# Recognizing a nucleotidyltransferase surface with a minibinder

A surface that mixes exposed hydrocarbon with acidic side chains poses a chemical problem: a partner must cover the nonpolar groups while compensating any charges it takes out of water. The target here, a nucleotidyltransferase domain-containing protein from Gammaproteobacteria, presents such a surface to an 84-residue minibinder. All structures and binding outcomes below are computed; none comes from measurement.

Target sequence: MLQVNPQQWQIIQRILQQYLPGYAVWAFGSRVGGPCKPYSDLDVAIVGTQPLPLQLLAEVAEAFSESDLPWKVDLLDWATTSQVFRERILARKLVLQ

Starting binder: QSRASRRGDRRYRPEEVYSDMRRVLAEYVREHPKVSERSVERIMREYEELVEENGASALASDRFLRQFAAQLAFAYDGVSFQLQ

A model of the two together, with the target as the first chain:
Amino acid sequence: MLQVNPQQWQIIQRILQQYLPGYAVWAFGSRVGGPCKPYSDLDVAIVGTQPLPLQLLAEVAEAFSESDLPWKVDLLDWATTSQVFRERILARKLVLQ
Amino acid sequence: QSRASRRGDRRYRPEEVYSDMRRVLAEYVREHPKVSERSVERIMREYEELVEENGASALASDRFLRQFAAQLAFAYDGVSFQLQ
Repeated sequence: MLQVNPQQWQIIQRILQQYLPGYAVWAFGSRVGGPCKPYSDLDVAIVGTQPLPLQLLAEVAEAFSESDLPWKVDLLDWATTSQVFRERILARKLVLQ
Repeated sequence: QSRASRRGDRRYRPEEVYSDMRRVLAEYVREHPKVSERSVERIMREYEELVEENGASALASDRFLRQFAAQLAFAYDGVSFQLQ
């Protein structure tokens, strides 16, 4: 269901486990059943009860940017997301961890 | 050739990222006019420091830029935030 190849999936899992081991993390957007182009971003929600420390968010973003993934990973902090957008994500999400 | 795309710019030049942050911060202030000019200057300075520590490319997404603005505006001026 997630529109990535197995090597890309391994990269994603490694980064999430290294930096976000205590967080639920979901994919949403075009790579979860939407119209997806080869260069589409991967939209990722990080599900915590408080806004993430900005330094942690930056470190995760840097890890993805330095990886071999050929597209951007766009990180969303669930704790700061509006109810309307949360409902959109919940309607079509994929649990990554 | 002094272009260091692999060494210092991992997809973006710092000038592009700072320009994007200024644009996003200006948009955020229009949506939240209680954010003070002093706080805007602090937020931009802190963003520049973060870019120097972590590289420009990692911090280029609009979603990150808005998160950065919103969290610091809340911390400095108490402006509540919803990012999407």

At the outset, binder helices 3 to 5 lie against the target helix bearing Leu54, Ala58 and Glu62, and helix 5 also reaches the strand residues Asp43 and Asp74. Mutations always refer to the binder. Each candidate is compared with the template, the best design up to that point.

## The acidic strands and the neighboring helix

The first candidate combines Arg63→Glu in helix 5 with Gln82→Met in the tail, and predicted binding is far weaker. In the template, Arg63 forms salt bridges with target Asp43 and Asp74 and rests against Leu76, while Gln82 only grazes the target. The candidate cannot be placed reliably. Repulsion between the new carboxylate and the aspartates is a likely cause, although the paired mutations cannot be judged separately.

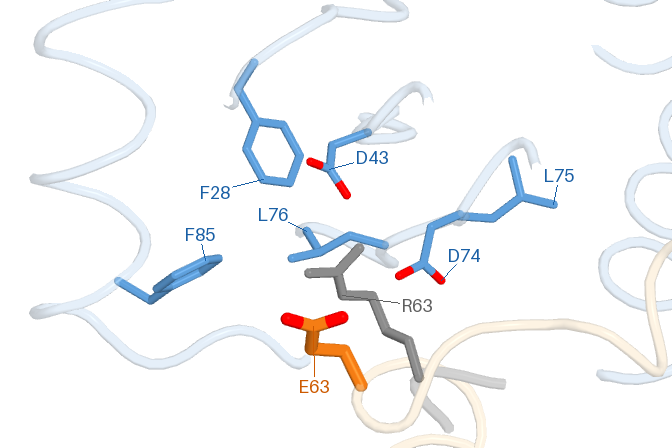
Arg63→Glu is overlaid on the template's pose, with the old side chain gray, the new one orange, and target residues including Asp43, Asp74 and Leu76 blue. Only one of the repeated predictions is pictured each time, with dashes for its possible hydrogen bonds; a bond that most other predictions lack is treated as absent in the text.

Leu50→Met in helix 3, together with Phe64→Pro in helix 5, is strongly disfavored by the calculation. Both original side chains cover target Ala58, and the phenylalanine also meets target Leu57. No dependable complex emerges. Proline removes an aromatic surface and a backbone NH, so it may damage both packing and helix, but methionine could share the blame.

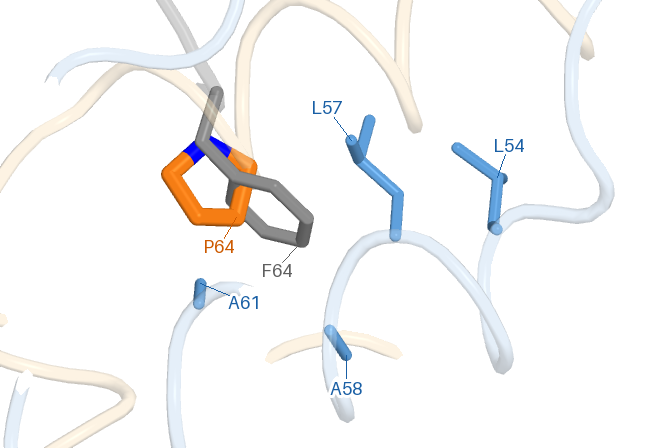
Phe64→Pro is laid onto the template's pose beside target Leu54, Leu57, Ala58 and Ala61.

With Asn54→Phe in helix 3, predicted affinity is higher. Asparagine's hydrogen bond to target Glu62 gives way to a ring lying across Ala58, Glu59 and Glu62, and binder Glu53 gains a hydrogen bond to target Gln55. Glutamates have nonpolar stems, and covering these and the alanine is plausibly worth more than a hydrogen bond that water can replace. This candidate becomes the template.

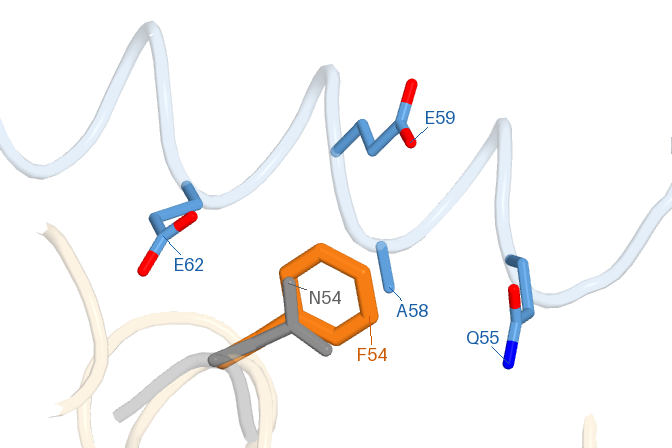
Asn54→Phe is shown with target Gln55, Ala58, Glu59 and Glu62.

Ser61→Asn, in the loop before helix 5, lowers predicted affinity. Serine scarcely reaches target Asp74, whereas asparagine hydrogen-bonds to it. Meanwhile, binder Gln84 loses a backbone hydrogen bond to target Ser82 and its contact with Phe85. These distant losses may outweigh the local gain, and serine stays.

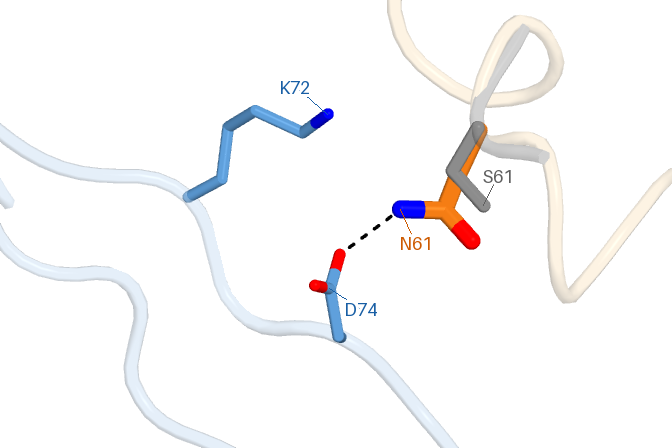
Ser61→Asn appears beside target Lys72 and Asp74.

Ala58→Tyr in helix 4 makes predicted binding much weaker. The binder's alanine sits against target Ala61 and Glu62, and with tyrosine the complex has no trustworthy arrangement. The helices probably approach closely enough here to admit a methyl group but exclude a ring.

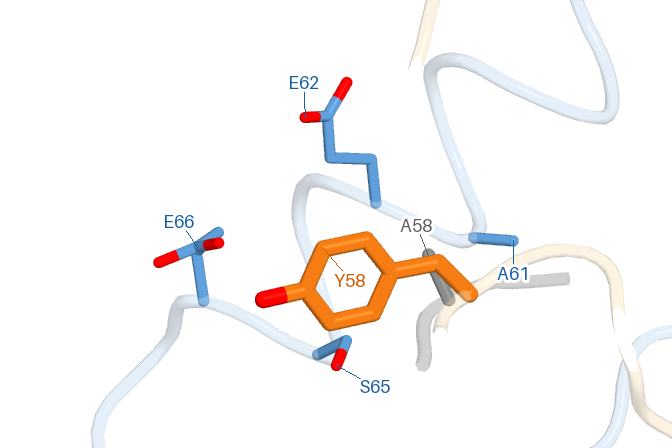
Ala58→Tyr is drawn with target Ala61, Glu62, Ser65 and Glu66.

One residue along, Leu59→Phe is heavily disfavored by the calculation. Leucine touches target Ala58, but the phenylalanine's contacts are unknown because the binder's placement becomes uncertain. Both side chains are hydrophobic, which suggests that the difficulty lies in size or shape.

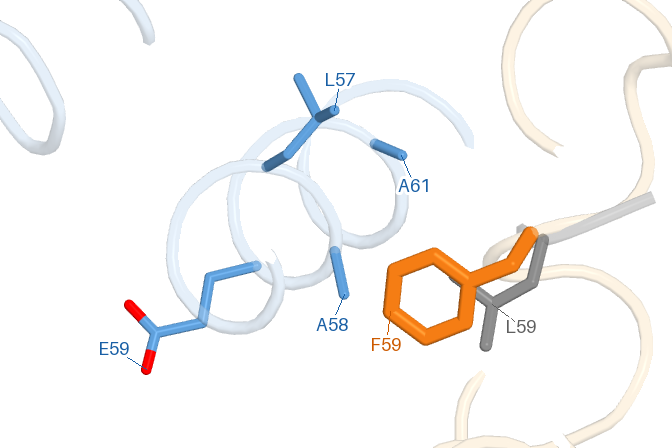
Leu59→Phe is superimposed on the template's pose near target Leu57, Ala58, Glu59 and Ala61.

For Arg63→Met, made alone, predicted affinity is far lower. Methionine still lies against target Asp74 and Leu76, but the salt bridges to Asp43 and Asp74 vanish. The binder's tail also loses contacts with target Thr80 and Phe85, though binder Gln71 gains a hydrogen bond to target Asp77. Since local packing survives, the positive charge appears to be what matters, consistent with the earlier glutamate candidate.

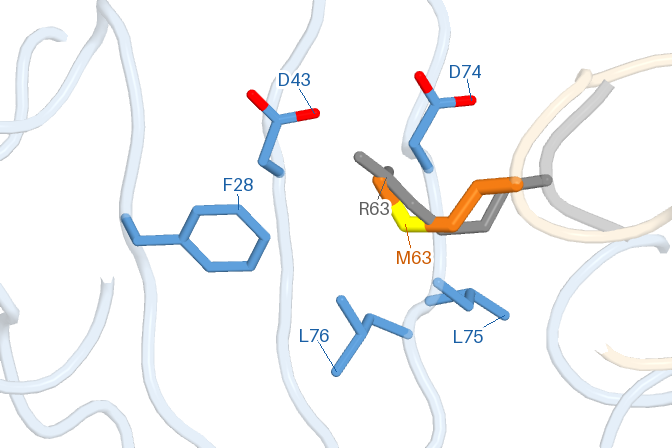
Arg63→Met is shown among target Phe28, Asp43, Asp74, Leu75 and Leu76.

## Around target Leu54

The calculation strongly disfavors Leu72→Glu in helix 5. The original leucine meets target Leu54, and the candidate yields no convincing docked structure. A carboxylate beside that hydrocarbon would presumably shed water without finding a polar partner in return.

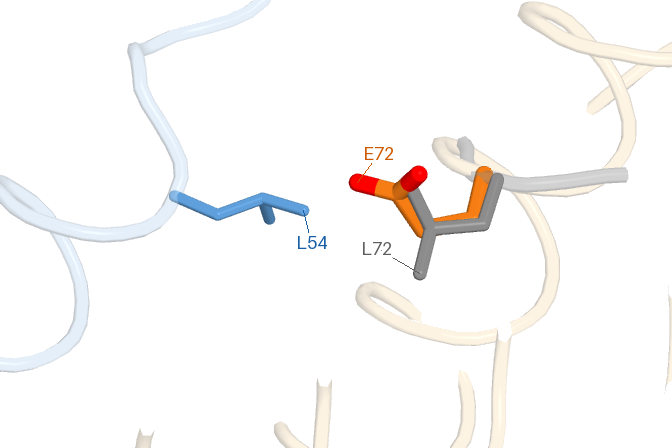
Leu72→Glu appears next to target Leu54.

When Phe54→Trp in helix 3 accompanies Gln71→Tyr in helix 5, predicted binding is far weaker. In the template, Phe54 covers the target helix, while Gln71 lies against target Pro51 and Leu54 and hydrogen-bonds to the backbone of Leu52. The new contacts cannot be assigned with confidence. Both replacements add bulk, and either might crowd the interface.

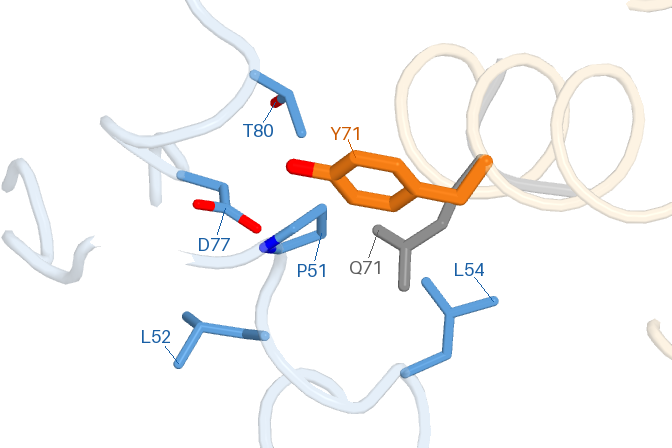
Gln71→Tyr is overlaid on the template's pose with target Pro51, Leu52, Leu54, Asp77 and Thr80.

## The loop around target Trp71

Gln1→Met and Asp9→Lys, both in loops of the binder's N-terminal region, give much higher predicted affinity. Position 1 makes no lasting target contact before or after, and neither does Asp9. Lys9, however, hydrogen-bonds to the backbone of target Phe64, Ser65, Ser67 and Leu69, bonds to the Ser67 side chain, and leans on Trp71. Binder Arg7 also gains contact with target Tyr39, while binder Gln71 loses its contact with target Pro51.

Carbonyl oxygens left free at the end of a helix suit an ammonium group, so lysine is the likelier contributor. Both mutations enter the template.

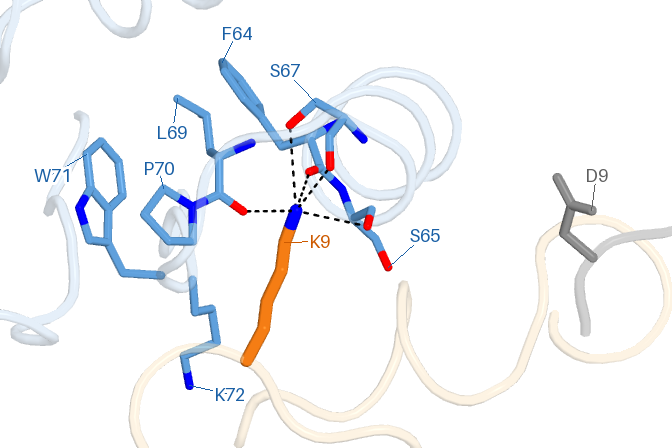
Asp9→Lys is shown near target Phe64, Ser65, Ser67, Leu69 and Trp71, with the old binder laid onto the new pose.

Lys9→Tyr weakens predicted binding. The ring keeps contact with target Trp71 but makes none of lysine's hydrogen bonds, and added packing between binder Leu83 and target Thr80 does not compensate. This single mutation supports a contribution from Lys9 itself, probably through its bonds to the target backbone.

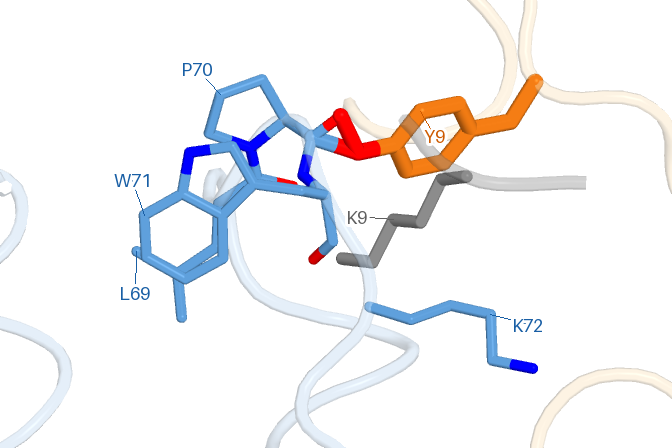
Lys9→Tyr is drawn with target Leu69, Pro70, Trp71 and Lys72, the old binder superimposed on the new pose.

Pairing Lys9→Leu with the C-terminal Gln84→Tyr is disfavored by the calculation. Leucine rests on target Pro70 and Trp71 without hydrogen bonding. Tyr84 still touches target Phe85 but retains only part of the backbone bonding to Ser82. Helix 5 gains some packing, and binder Arg7 leaves target Tyr39. The result fits a preference for lysine at position 9, though the tail may also contribute.

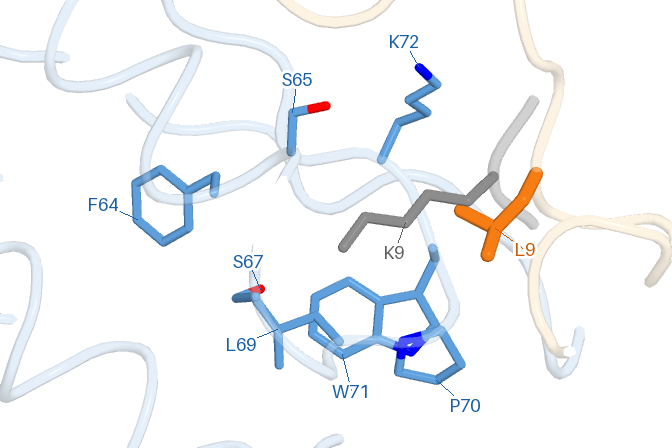
Lys9→Leu appears with target residues including Ser65, Ser67, Pro70 and Trp71.

## The helical face and its edge at target Pro51

Predicted affinity is far lower for Ala58→Tyr in helix 4 combined with Phe68→Met in helix 5. The template's alanine contacts target Glu62, and its phenylalanine contacts target Leu54; the candidate has no well-defined position on the target. Tyrosine alone has a similar effect on an earlier template, so little can be concluded about methionine.

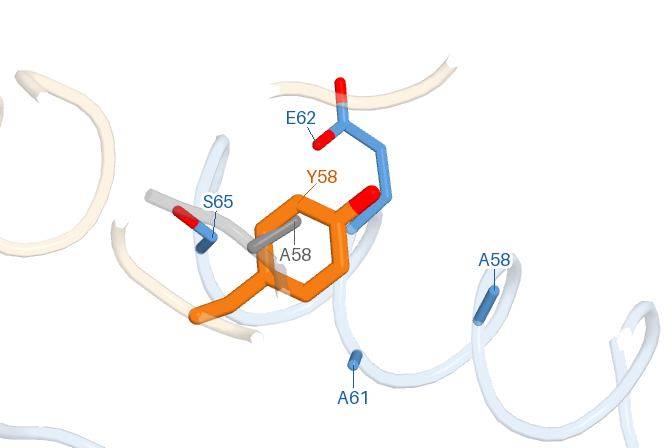
Ala58→Tyr is shown beside target Ala58, Ala61, Glu62 and Ser65.

Glu53→Arg in helix 3 and Leu72→Val in helix 5 together leave predicted binding weaker. Arginine merely brushes target Gln55 and Glu62, giving up glutamate's hydrogen bond to Gln55, and the shorter valine hardly reaches target Leu54. Binder Phe64 gains contact with target Ala58, but either loss could outweigh that.

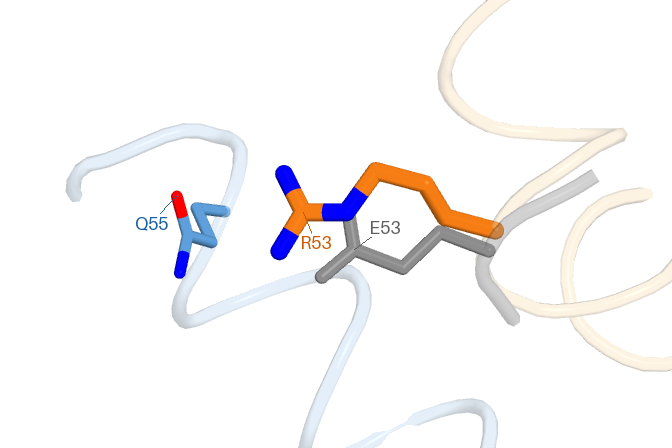
Glu53→Arg is drawn with target Gln55.

The combination of Phe68→Val in helix 5 and Phe81→Tyr in the tail is favored by the calculation. Valine maintains contact with target Leu54, while tyrosine keeps Thr80 and also reaches Pro51. Binder Phe64 now meets target Ala58 as binder Leu50 withdraws from it, and Gln67 trades a hydrogen bond to target Asp77 for packing against Leu57 and Thr80. A smaller residue may let helix 5 settle, or the tyrosine may cover the edge better. Neither is tested alone, and both pass into the template.

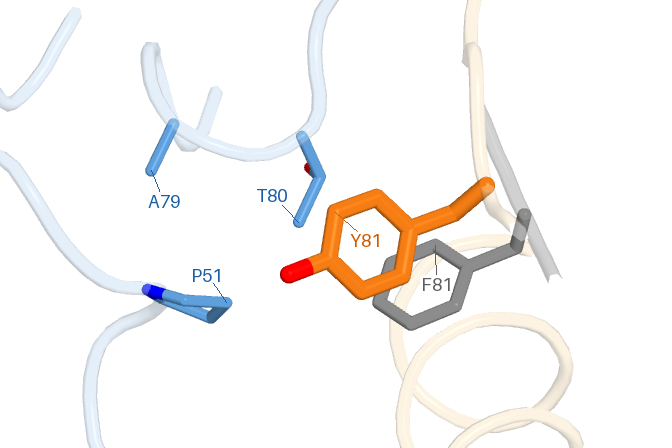
Phe81→Tyr appears with target Pro51, Ala79 and Thr80.

With Phe54→Tyr and Gln71→Phe, predicted affinity is lower. Tyr54 still covers target Ala58, Glu59 and Glu62 but loses Gln55. Phe71 lies against target Pro51, Pro53 and Leu54, yet cannot hydrogen-bond to the Leu52 backbone. Binder Gln67 also shifts from target Leu57 and Thr80 toward the strand at Leu75 to Asp77. The lost backbone bond is a plausible cost, although the mutations' effects cannot be separated.

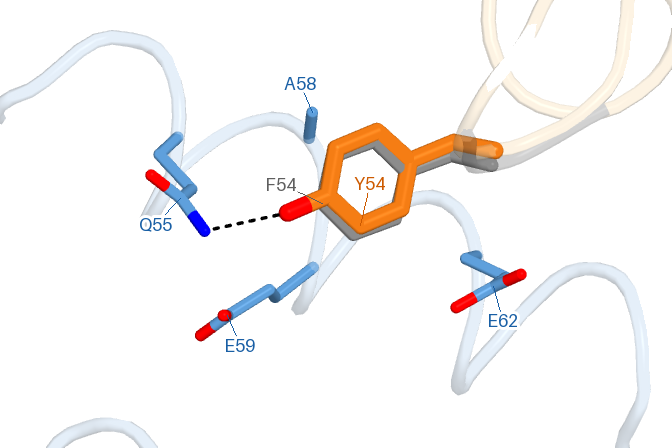
Phe54→Tyr is shown against target Gln55, Ala58, Glu59 and Glu62.

## The interface as a whole

The highest-ranked design carries Gln1→Met, Asp9→Lys, Asn54→Phe, Phe68→Val and Phe81→Tyr. Its predicted binding is far stronger than that of the starting binder, and its interface is modelled with confidence.

Final binder: MSRASRRGKRRYRPEEVYSDMRRVLAEYVREHPKVSERSVERIMREYEELVEEFGASALASDRFLRQVAAQLAFAYDGVSYQLQ

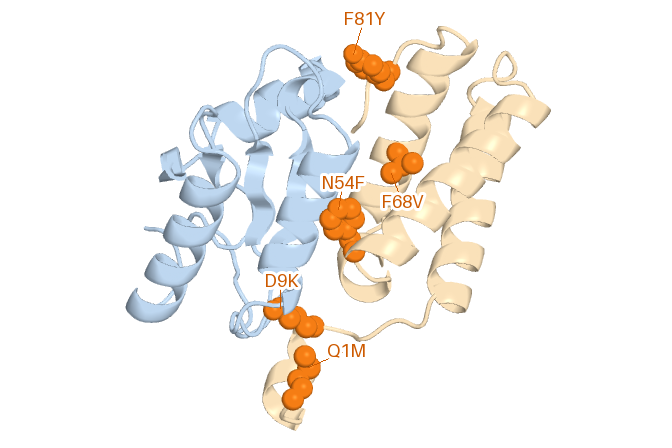
The final complex has the target in pale blue and the binder in pale orange, with side chains that differ from the start as orange spheres.

The predictions favor a binder that places positive charge at particular sites: arginine at position 63 against target Asp43 and Asp74, and lysine at position 9 against the backbone where the target helix turns into a loop. Along that helix they favor closely fitted nonpolar side chains, with phenylalanine at binder position 54, a small alanine at 58, and leucines at 59 and 72.

Paired mutations give less direct support to binder Glu53 and Gln71 as hydrogen-bonding partners, and to Phe64, Val68 and Tyr81 as packing residues. In the final model, the binder's tail also bonds backbone to backbone with target Thr80 and Ser82.

The calculation disfavors removing the positive charge at binder position 9 or 63, putting a carboxylate beside target Leu54, and introducing aromatic rings at binder positions 58 and 59. An added hydrogen bond or a larger hydrophobic group does not by itself raise predicted affinity; it apparently has to fit the space and chemistry that the target offers.